A small protein of 85 residues is modelled against the Tll0287-like domain-containing protein from Pseudomonadota; the target sequence shown may be one domain of it.

Target sequence: MVSRIPLLAVVCLWFGANLPIHAQTSDKALLEESRAVANLIVNQVRDELVREMERTSPMRAITVCKYSVPEIASNISREKGMRVTRVSLRPRNPSLGEADVWEQKVLLDFEKRVTKGEKADVLEYHEVVREPAGMAFRYMKSIVVSAPCLLCHGPTEQLSEGVRAQLRQEYPNDKAVGYRLGQVRGAVSIKKPL
Starting binder sequence: SEDNVKDFLVLVLTKVEEAAKKGKIKPEQSDAEIKAQTEEIAKAVFERMIAIGDDLTKEDYQEFLKLFREDKEYFDMFKEVIKLA

Predicted complex (target, then binder):
């Protein structure tokens, strides 16, 4: 007595999930734009410092660049429609460079990643964050100490007395000395409301 | 002065970094090649500082050259800049 069970062909038609193409493009586009903006601000700040070092004495270049860096950040923020800042765990000017809680977590993670052997100059992190005003895209890129940065951010024994005197006078609570080439000294921080 | 030599070091490091970013100086070059290129850059920087009326002196420039030629830690800063660029 052989029971033949007919093979039931169950055709499951699944609705393909069509993810919104704009959402996927928007995330990738925001990341690529953030990378470009981070490079733009780093390059403009470096170019301004180097230009002033070459046109005037190194002492005068520090003074001139003090006022130019906030303006560069403000101009890029307006042009790109993003909040673009430079933040640090050890800011020279705390009113402009102090990291918020989220930024502090990212900066501390960058330091751990370097300690574990990651290259300091390629560190980045992004996240969509829920904030009281709504969702925001946030992006961080490490700022690495390059040669011109050593003029006023280097080890104290490498700073000229003119630089040290200026720092004592203008930033009595300055925390932004003692860096060496290739160290992470802060990050570019980008925020865009979604 | 010592201050001038410190500031001059940063200027020369900056120009060497720029040259390395452009591929004009490479980390695999011999120490002799890096030294020659760096001294050529240092001379150009010195001549520019004189031309703009900076207070950098010939004595300051010669002290830089002495340190660069004789102090391994001084030279190693330039190798580090080239490597990191």

How does the starting design sit? Mostly through its first helix, which lies along target helices and the loops beside them. Near the front of that helix, the binder's Asp3, Lys6 and Asp7 meet the target's Glu157 to Glu161 stretch and Pro58. In the middle, Val10, Leu11 and Thr14 pack on Leu150, Leu151, Met53, Pro58, Val50 and Pro148. Further along, Lys15 forms a salt bridge with Glu54, while Glu17 and Glu18 do so with Arg46. Helix 2 adds Ile52 on Thr56, and helix 4 adds Val81 and Leu84 on Leu181.

Structures and binding outcomes alike are computed from modelled interfaces, not measured. Each candidate below is compared with the current lead, which at first is this starting design.

Candidate 1: Lys6Arg/Leu13Phe

Should Lys6Arg/Leu13Phe, two substitutions in helix 1, be avoided?

Result: Yes, predicted binding drops by a large margin, and the starting design stays the lead. Lys6 hydrogen-bonds through its side chain to the backbone of the target's Glu157 and packs on Gln158, with the like-charged Arg164 nearby. Leu13 only grazes Ala147 and Leu150. With both changed, the model finds no trustworthy placement, so there are no new contacts to read. Arginine keeps the positive charge, so charge alone doesn't explain the loss; the bulk of either new side chain may matter.

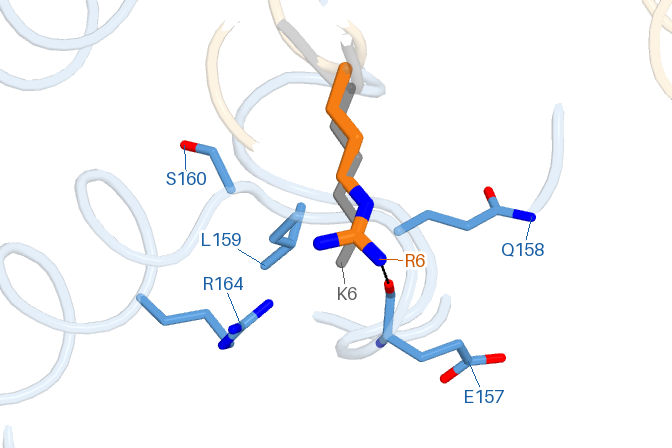
Close-up of Lys6Arg near the target's Glu157, Gln158, Leu159, Ser160 and Arg164, with the old side chain gray, the new one orange and the target residues blue. In every panel, a dashed line is a polar contact in that particular model; only those that persist from model to model count as bonds in the text.

Candidate 2: Leu9Arg/Val10Ile/Met77Thr

True or false: Leu9Arg/Val10Ile/Met77Thr strengthens binding to the target.

Result: True, binding is predicted to improve, and all three substitutions carry forward. In helix 1, Leu9 has no steady target contact, and Arg9 lightly touches Gln158. Ile10 packs on Leu150 and Leu151, just as Val10 does. In helix 4, Thr77 keeps only a light touch on Leu181. The contacts hardly change, so they don't show which substitution helps; a slightly larger greasy side chain at 10 plausibly suits the two leucines.

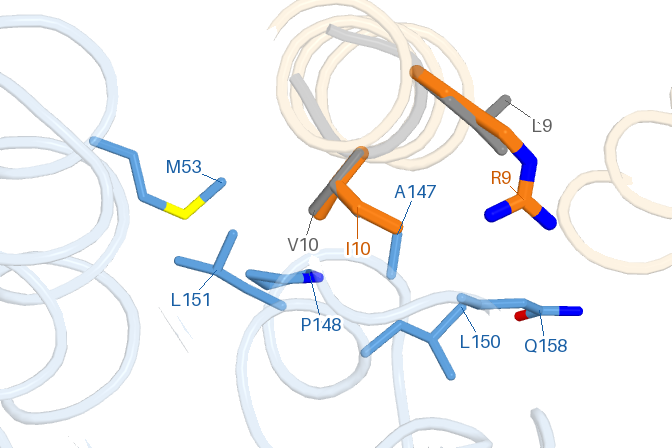
Close-up of Val10Ile and Leu9Arg near the target's Met53, Ala147, Pro148, Leu150, Leu151 and Gln158.

Candidate 3: Thr14Leu/Lys21Tyr

Does Thr14Leu/Lys21Tyr reduce binding to the target?

Result: Yes, it is predicted to reduce it greatly, and the lead is unchanged. Both sites are in helix 1. Thr14 packs on the target's Val50 and Pro148, while Lys21 sits near Arg46, which carries the same charge. The changed pair has no dependable modelled pose, so neither substitution can be singled out. Leucine is larger than threonine and may crowd the site.

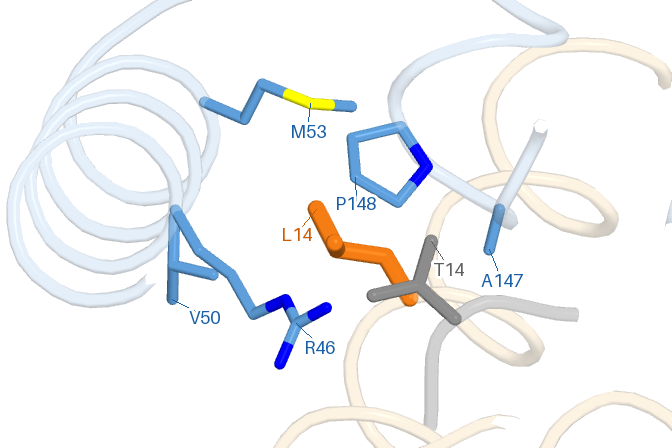
Close-up of Thr14Leu near the target's Arg46, Val50, Met53, Ala147 and Pro148.

Candidate 4: Asp3Asn/Lys21Glu/Leu84Val

Would you kindly tell me whether the Asp3Asn/Lys21Glu/Leu84Val variant is a gain or a loss for binding, in your view?

Result: Seemingly a loss, as predicted, so the lead stays. In helix 1, Asn3 still packs on Ser160 and Glu161 and bonds to the backbone of Glu161, but the bond to Gly162's backbone is gone. Glu21 has the opposite charge to Arg46, yet makes only light contact with it. In helix 4, Leu84 packs on Leu181, whereas Val84 has no steady contact, perhaps because it is smaller. The share of each change in the loss is unknown.

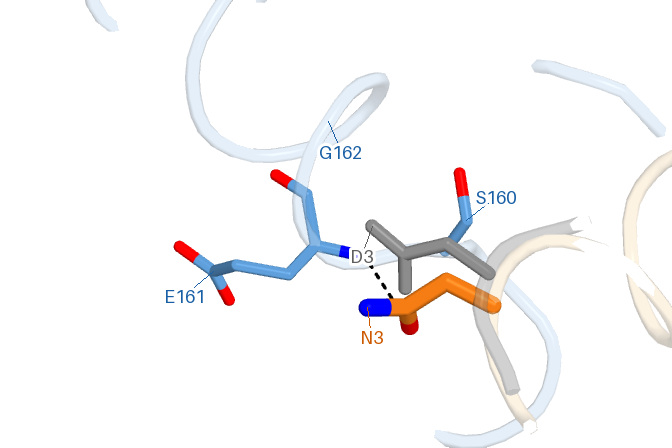
Close-up of Asp3Asn near the target's Ser160, Glu161 and Gly162.

Candidate 5: Glu18Arg/Glu80Phe

Should Glu18Arg/Glu80Phe be avoided?

Result: Yes, predicted binding falls sharply, and the lead is kept. In helix 1, Glu18 forms a salt bridge with the target's Arg46; Arg18 has no steady contact, and the neighbouring Glu17 loses its own salt bridge to Arg46. In helix 4, Phe80 does gain packing on Leu181, where Glu80 makes only slight contact. A likely reason for the drop is charge: Arg18 puts a positive side chain where the target is already positive.

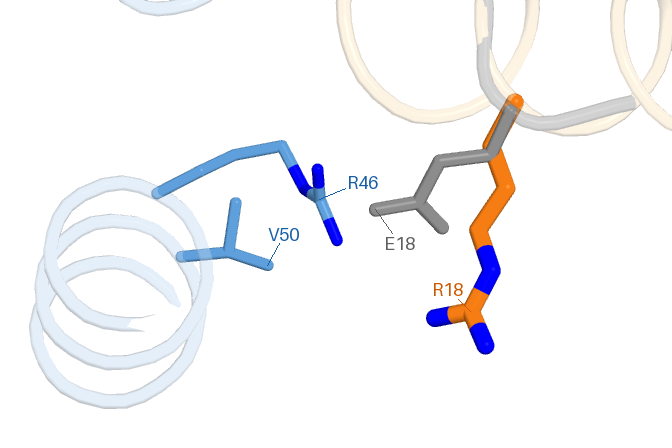
Close-up of Glu18Arg near the target's Arg46 and Val50.

Candidate 6: Leu11Val/Glu18Gln

True or false: Leu11Val/Glu18Gln strengthens binding to the target.

Result: False; predicted binding is essentially unchanged, and the lead is not replaced. Both sites are in helix 1. Leu11 packs on Met53, while the smaller Val11 only skims Met53 and Pro58. Gln18 loses the salt bridge to Arg46 and lightly meets Val50 and Glu54, and Glu17's salt bridge to Arg46 disappears too. These losses would suggest a weaker binder, so the contacts don't explain the flat result.

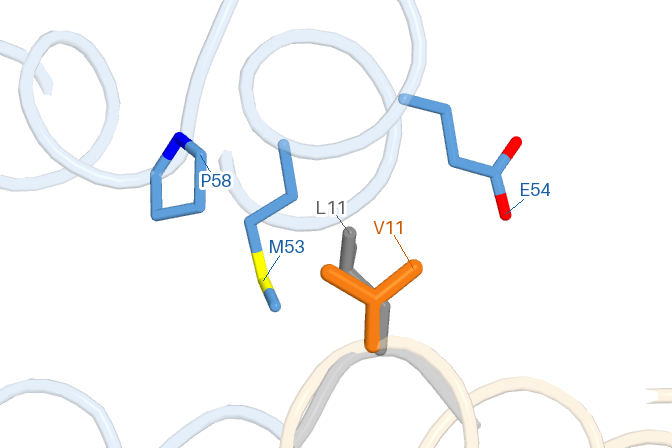
Close-up of Leu11Val near the target's Met53, Glu54 and Pro58.

Candidate 7: Asp7Pro/Gln37Met

Does Asp7Pro/Gln37Met reduce binding to the target?

Result: No, it is predicted to increase it, and both substitutions join the lead. Asp7, in helix 1, packs on Pro58 and hydrogen-bonds to Ser160. Pro7 gives up that bond but packs on both residues. Position 37, in helix 2, has no steady target contact before or after. Elsewhere, Leu13 now packs on Ala147 and Lys15 on Glu54. Proline's nonpolar side chain plausibly suits Pro58, though the two substitutions are not separated.

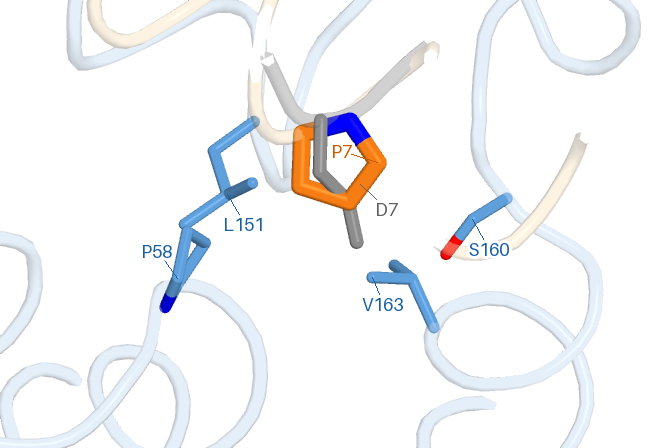
Close-up of Asp7Pro near the target's Pro58, Leu151, Ser160 and Val163.

Candidate 8: Ile10Val/Thr14Val

Would you kindly tell me whether the Ile10Val/Thr14Val variant is a gain or a loss for binding, in your view?

Result: Seemingly a loss, by prediction, and the lead stands. Both helix 1 side chains actually touch more: Val10 adds Met53 to Leu150 and Leu151, and Val14 adds Val50 and Ala147 to Pro148. Asp3 also gains a hydrogen bond to Ser160. Against this, packing disappears between Asp3 and Glu161, Pro7 and Ser160, and Leu13 and Ala147. Those losses at neighbouring positions may outweigh the local gains.

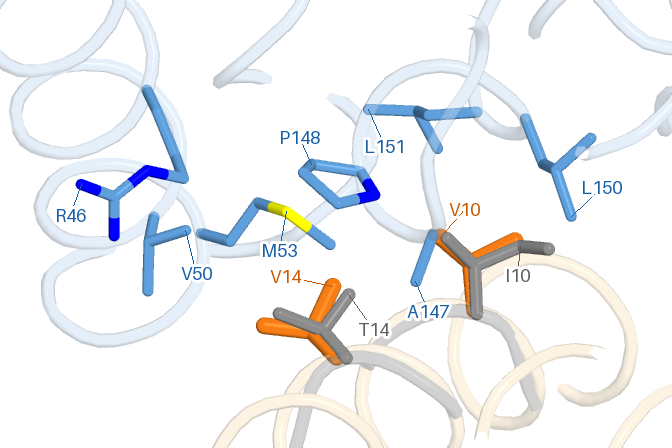
Close-up of Ile10Val and Thr14Val near the target's Arg46, Val50, Met53, Ala147, Pro148, Leu150 and Leu151.

Candidate 9: Ile10Val/Thr77Val

Should Ile10Val/Thr77Val be avoided?

Result: Yes, binding is predicted to drop, and the lead remains. Val10, in helix 1, keeps Leu150 and Leu151 and adds Pro148. Val77, in helix 4, touches Leu181 as lightly as Thr77 does. The one listed loss is Leu13's packing on Ala147. The direct contacts don't account for the result, though valine's smaller size at 10 may leave the site less well filled.

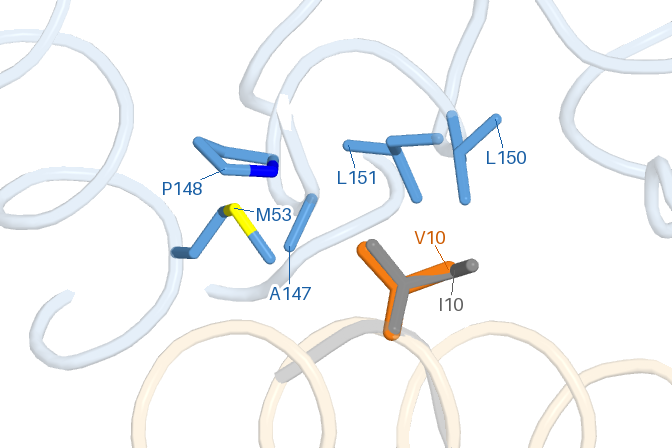
Close-up of Ile10Val near the target's Met53, Ala147, Pro148, Leu150 and Leu151.

Candidate 10: Asp3Glu/Glu17Val/Val81Ile

True or false: Asp3Glu/Glu17Val/Val81Ile strengthens binding to the target.

Result: False; binding is predicted to get much weaker, and the lead is retained. In helix 1, Asp3 bonds to the backbone of Glu161 and Gly162, while Glu17 pairs with Arg46, packs on Ser146 and Ala147 and bonds to Ala147's backbone. In helix 4, Val81 packs on Leu181. The model offers no reliable pose for the triple change. Valine at 17 can't supply a charge or a side-chain hydrogen bond, which is one plausible cause among three substitutions.

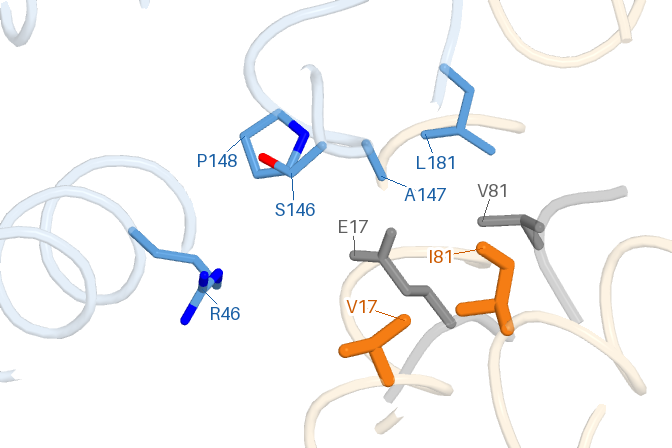
Close-up of Glu17Val and Val81Ile near the target's Arg46, Ser146, Ala147, Pro148 and Leu181.

Candidate 11: Pro7Thr/Glu17His

Does Pro7Thr/Glu17His reduce binding to the target?

Result: Yes, the predicted reduction is large, and the lead holds its place. Both sites are in helix 1. Pro7 packs on Pro58 and Ser160, and Glu17 makes the Arg46 and Ala147 contacts just described. No credible placement emerges for the new pair, so the blame can't be divided. Losing glutamate's negative charge beside Arg46 is a reasonable suspect.

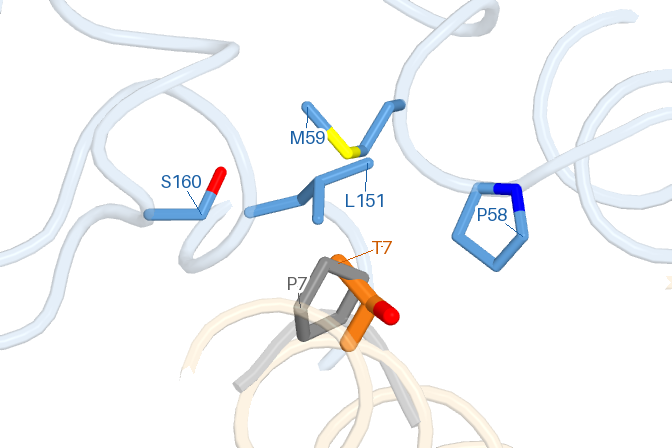
Close-up of Pro7Thr near the target's Pro58, Met59, Leu151 and Ser160.

Candidate 12: Lys6Gly/Lys21Val

Would you kindly tell me whether the Lys6Gly/Lys21Val variant is a gain or a loss for binding, in your view?

Result: Seemingly a loss, and a large one by prediction; the lead is unaltered. In the lead, Lys6 bonds to the backbone of Glu157 and Leu159 and packs on Gln158 and Ser160. Gly6 has no side chain to do any of this, which probably hurts. Val21 removes a positive charge near Arg46 but finds no steady contact. Asp3 also loses its packing on Glu161.

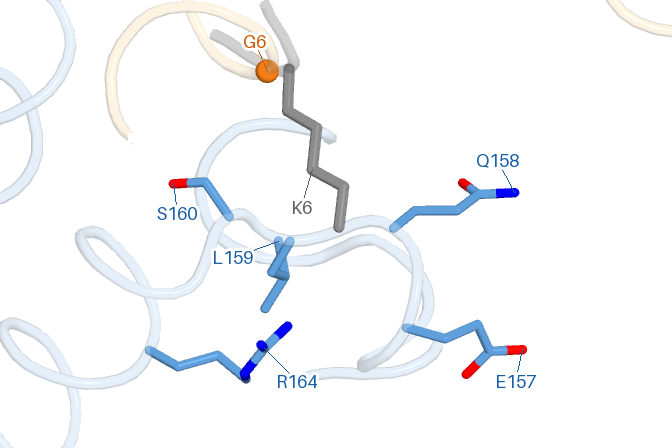
Close-up of Lys6Gly near the target's Glu157, Gln158, Leu159, Ser160 and Arg164.

Candidate 13: Asp3Tyr/Lys6Tyr

Should Asp3Tyr/Lys6Tyr be avoided?

Result: Yes, predicted binding drops, and the lead carries on. Tyr3 merely brushes Gly162, without Asp3's bonds to the backbone of Glu161 and Gly162. Tyr6 swaps its backbone partners for Leu150 and packs on Leu151, Gln158 and Leu159. Ile52 gains packing on Thr56, but Pro7 loses Ser160. The new aromatic contacts seemingly don't repay the lost polar ones.

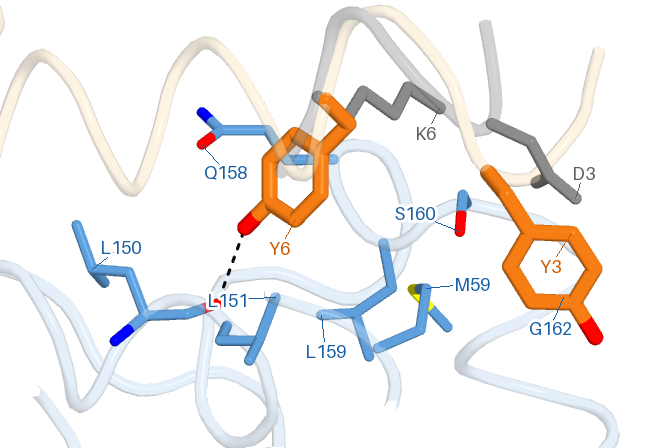
Close-up of Lys6Tyr and Asp3Tyr near the target's Met59, Leu150, Leu151, Gln158, Leu159, Ser160 and Gly162.

Candidate 14: Lys6Leu/Leu11Asn

True or false: Lys6Leu/Leu11Asn strengthens binding to the target.

Result: False; binding is predicted to get far weaker, and the lead stays put. Leu6 packs on Gln158 but loses the bonds to the backbone of Glu157 and Leu159. Asn11 still packs on Met53, and Asp3 loses its bond to Gly162's backbone. Leucine's nonpolar side chain can't replace lysine's hydrogen bonds, a likely part of the loss; polar asparagine beside Met53 may add to it.

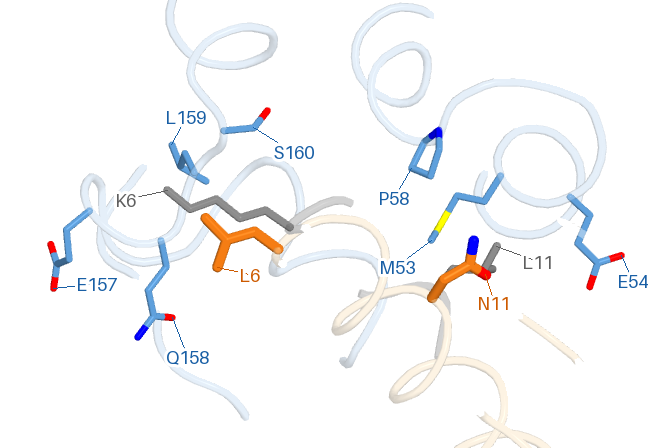
Close-up of Lys6Leu and Leu11Asn near the target's Met53, Glu54, Pro58, Glu157, Gln158, Leu159 and Ser160.

Candidate 15: Pro7Asn/Met49Arg

Does Pro7Asn/Met49Arg reduce binding to the target?

Result: No, it is predicted to increase it, and both substitutions enter the lead. Asn7, in helix 1, packs on Pro58 and hydrogen-bonds to Ser160. In helix 2, Met49 only brushes Met53 and Glu54, whereas Arg49 bonds to the backbone of Met53, Glu54 and Thr56. Leu13 and Lys15 lose some packing, and Glu18 now lies near the like-charged Glu54. The added polar contacts plausibly outweigh this, but the two changes are not tested apart.

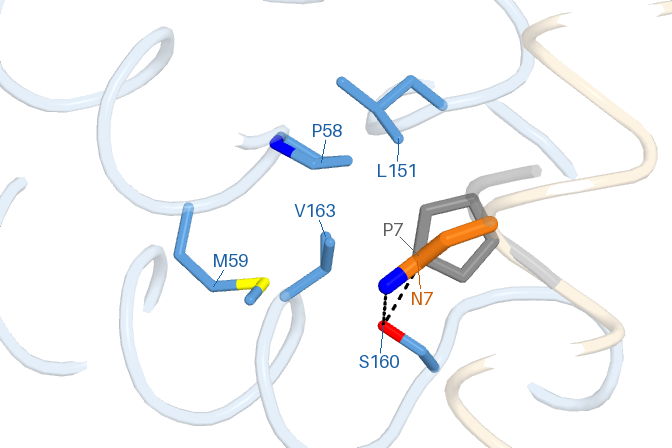
Close-up of Pro7Asn near the target's Pro58, Met59, Leu151, Ser160 and Val163.

Which design comes out best overall? The last lead, carrying Asp7Asn, Leu9Arg, Val10Ile, Gln37Met, Met49Arg and Met77Thr relative to the start. Its predicted binding is far better than the starting design's.

Final binder sequence: SEDNVKNFRILVLTKVEEAAKKGKIKPEQSDAEIKAMTEEIAKAVFERRIAIGDDLTKEDYQEFLKLFREDKEYFDTFKEVIKLA

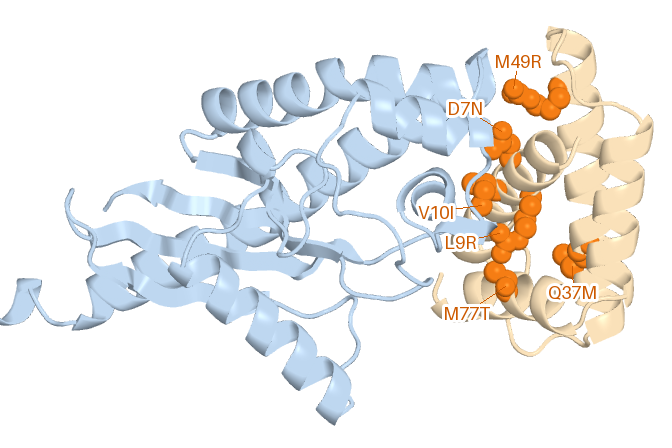
The whole final complex, with the target pale blue, the binder pale orange and the side chains that differ from the start shown as orange spheres.

What does this target want from a binder?

The predictions favor a first helix that is polar at its front and greasy in its middle. Asp3 and Lys6 reach the backbone around Glu157 to Gly162. Every candidate that changes either one loses, including arginine, glycine, tyrosine and leucine at 6, though always alongside another substitution. Position 7 favors a side chain that packs on Pro58: proline and asparagine both appear in improved designs, while threonine appears only in a failed pair.

At position 10, isoleucine looks preferable to valine, since both returns to valine lose. Position 11 sits against Met53; valine there comes with no net change, asparagine with a large loss. Thr14 is best left alone on present evidence, as leucine and valine both appear in losing candidates.

Near Arg46, keep Glu17, whose replacements both accompany large losses. In the final model it no longer pairs with Arg46 but still bonds to Ala147's backbone, so the salt bridge is not indispensable. Avoid a positive charge at 18; neutral glutamine seems tolerable. Lys21 sits close to Arg46, yet no tested replacement comes out ahead.

Beyond helix 1, Arg49 offers polar contacts to the backbone near Glu54, and greasy residues at 81 and 84 cover Leu181. Extra packing there doesn't rescue a poor charge match elsewhere, as Phe80 with Arg18 suggests.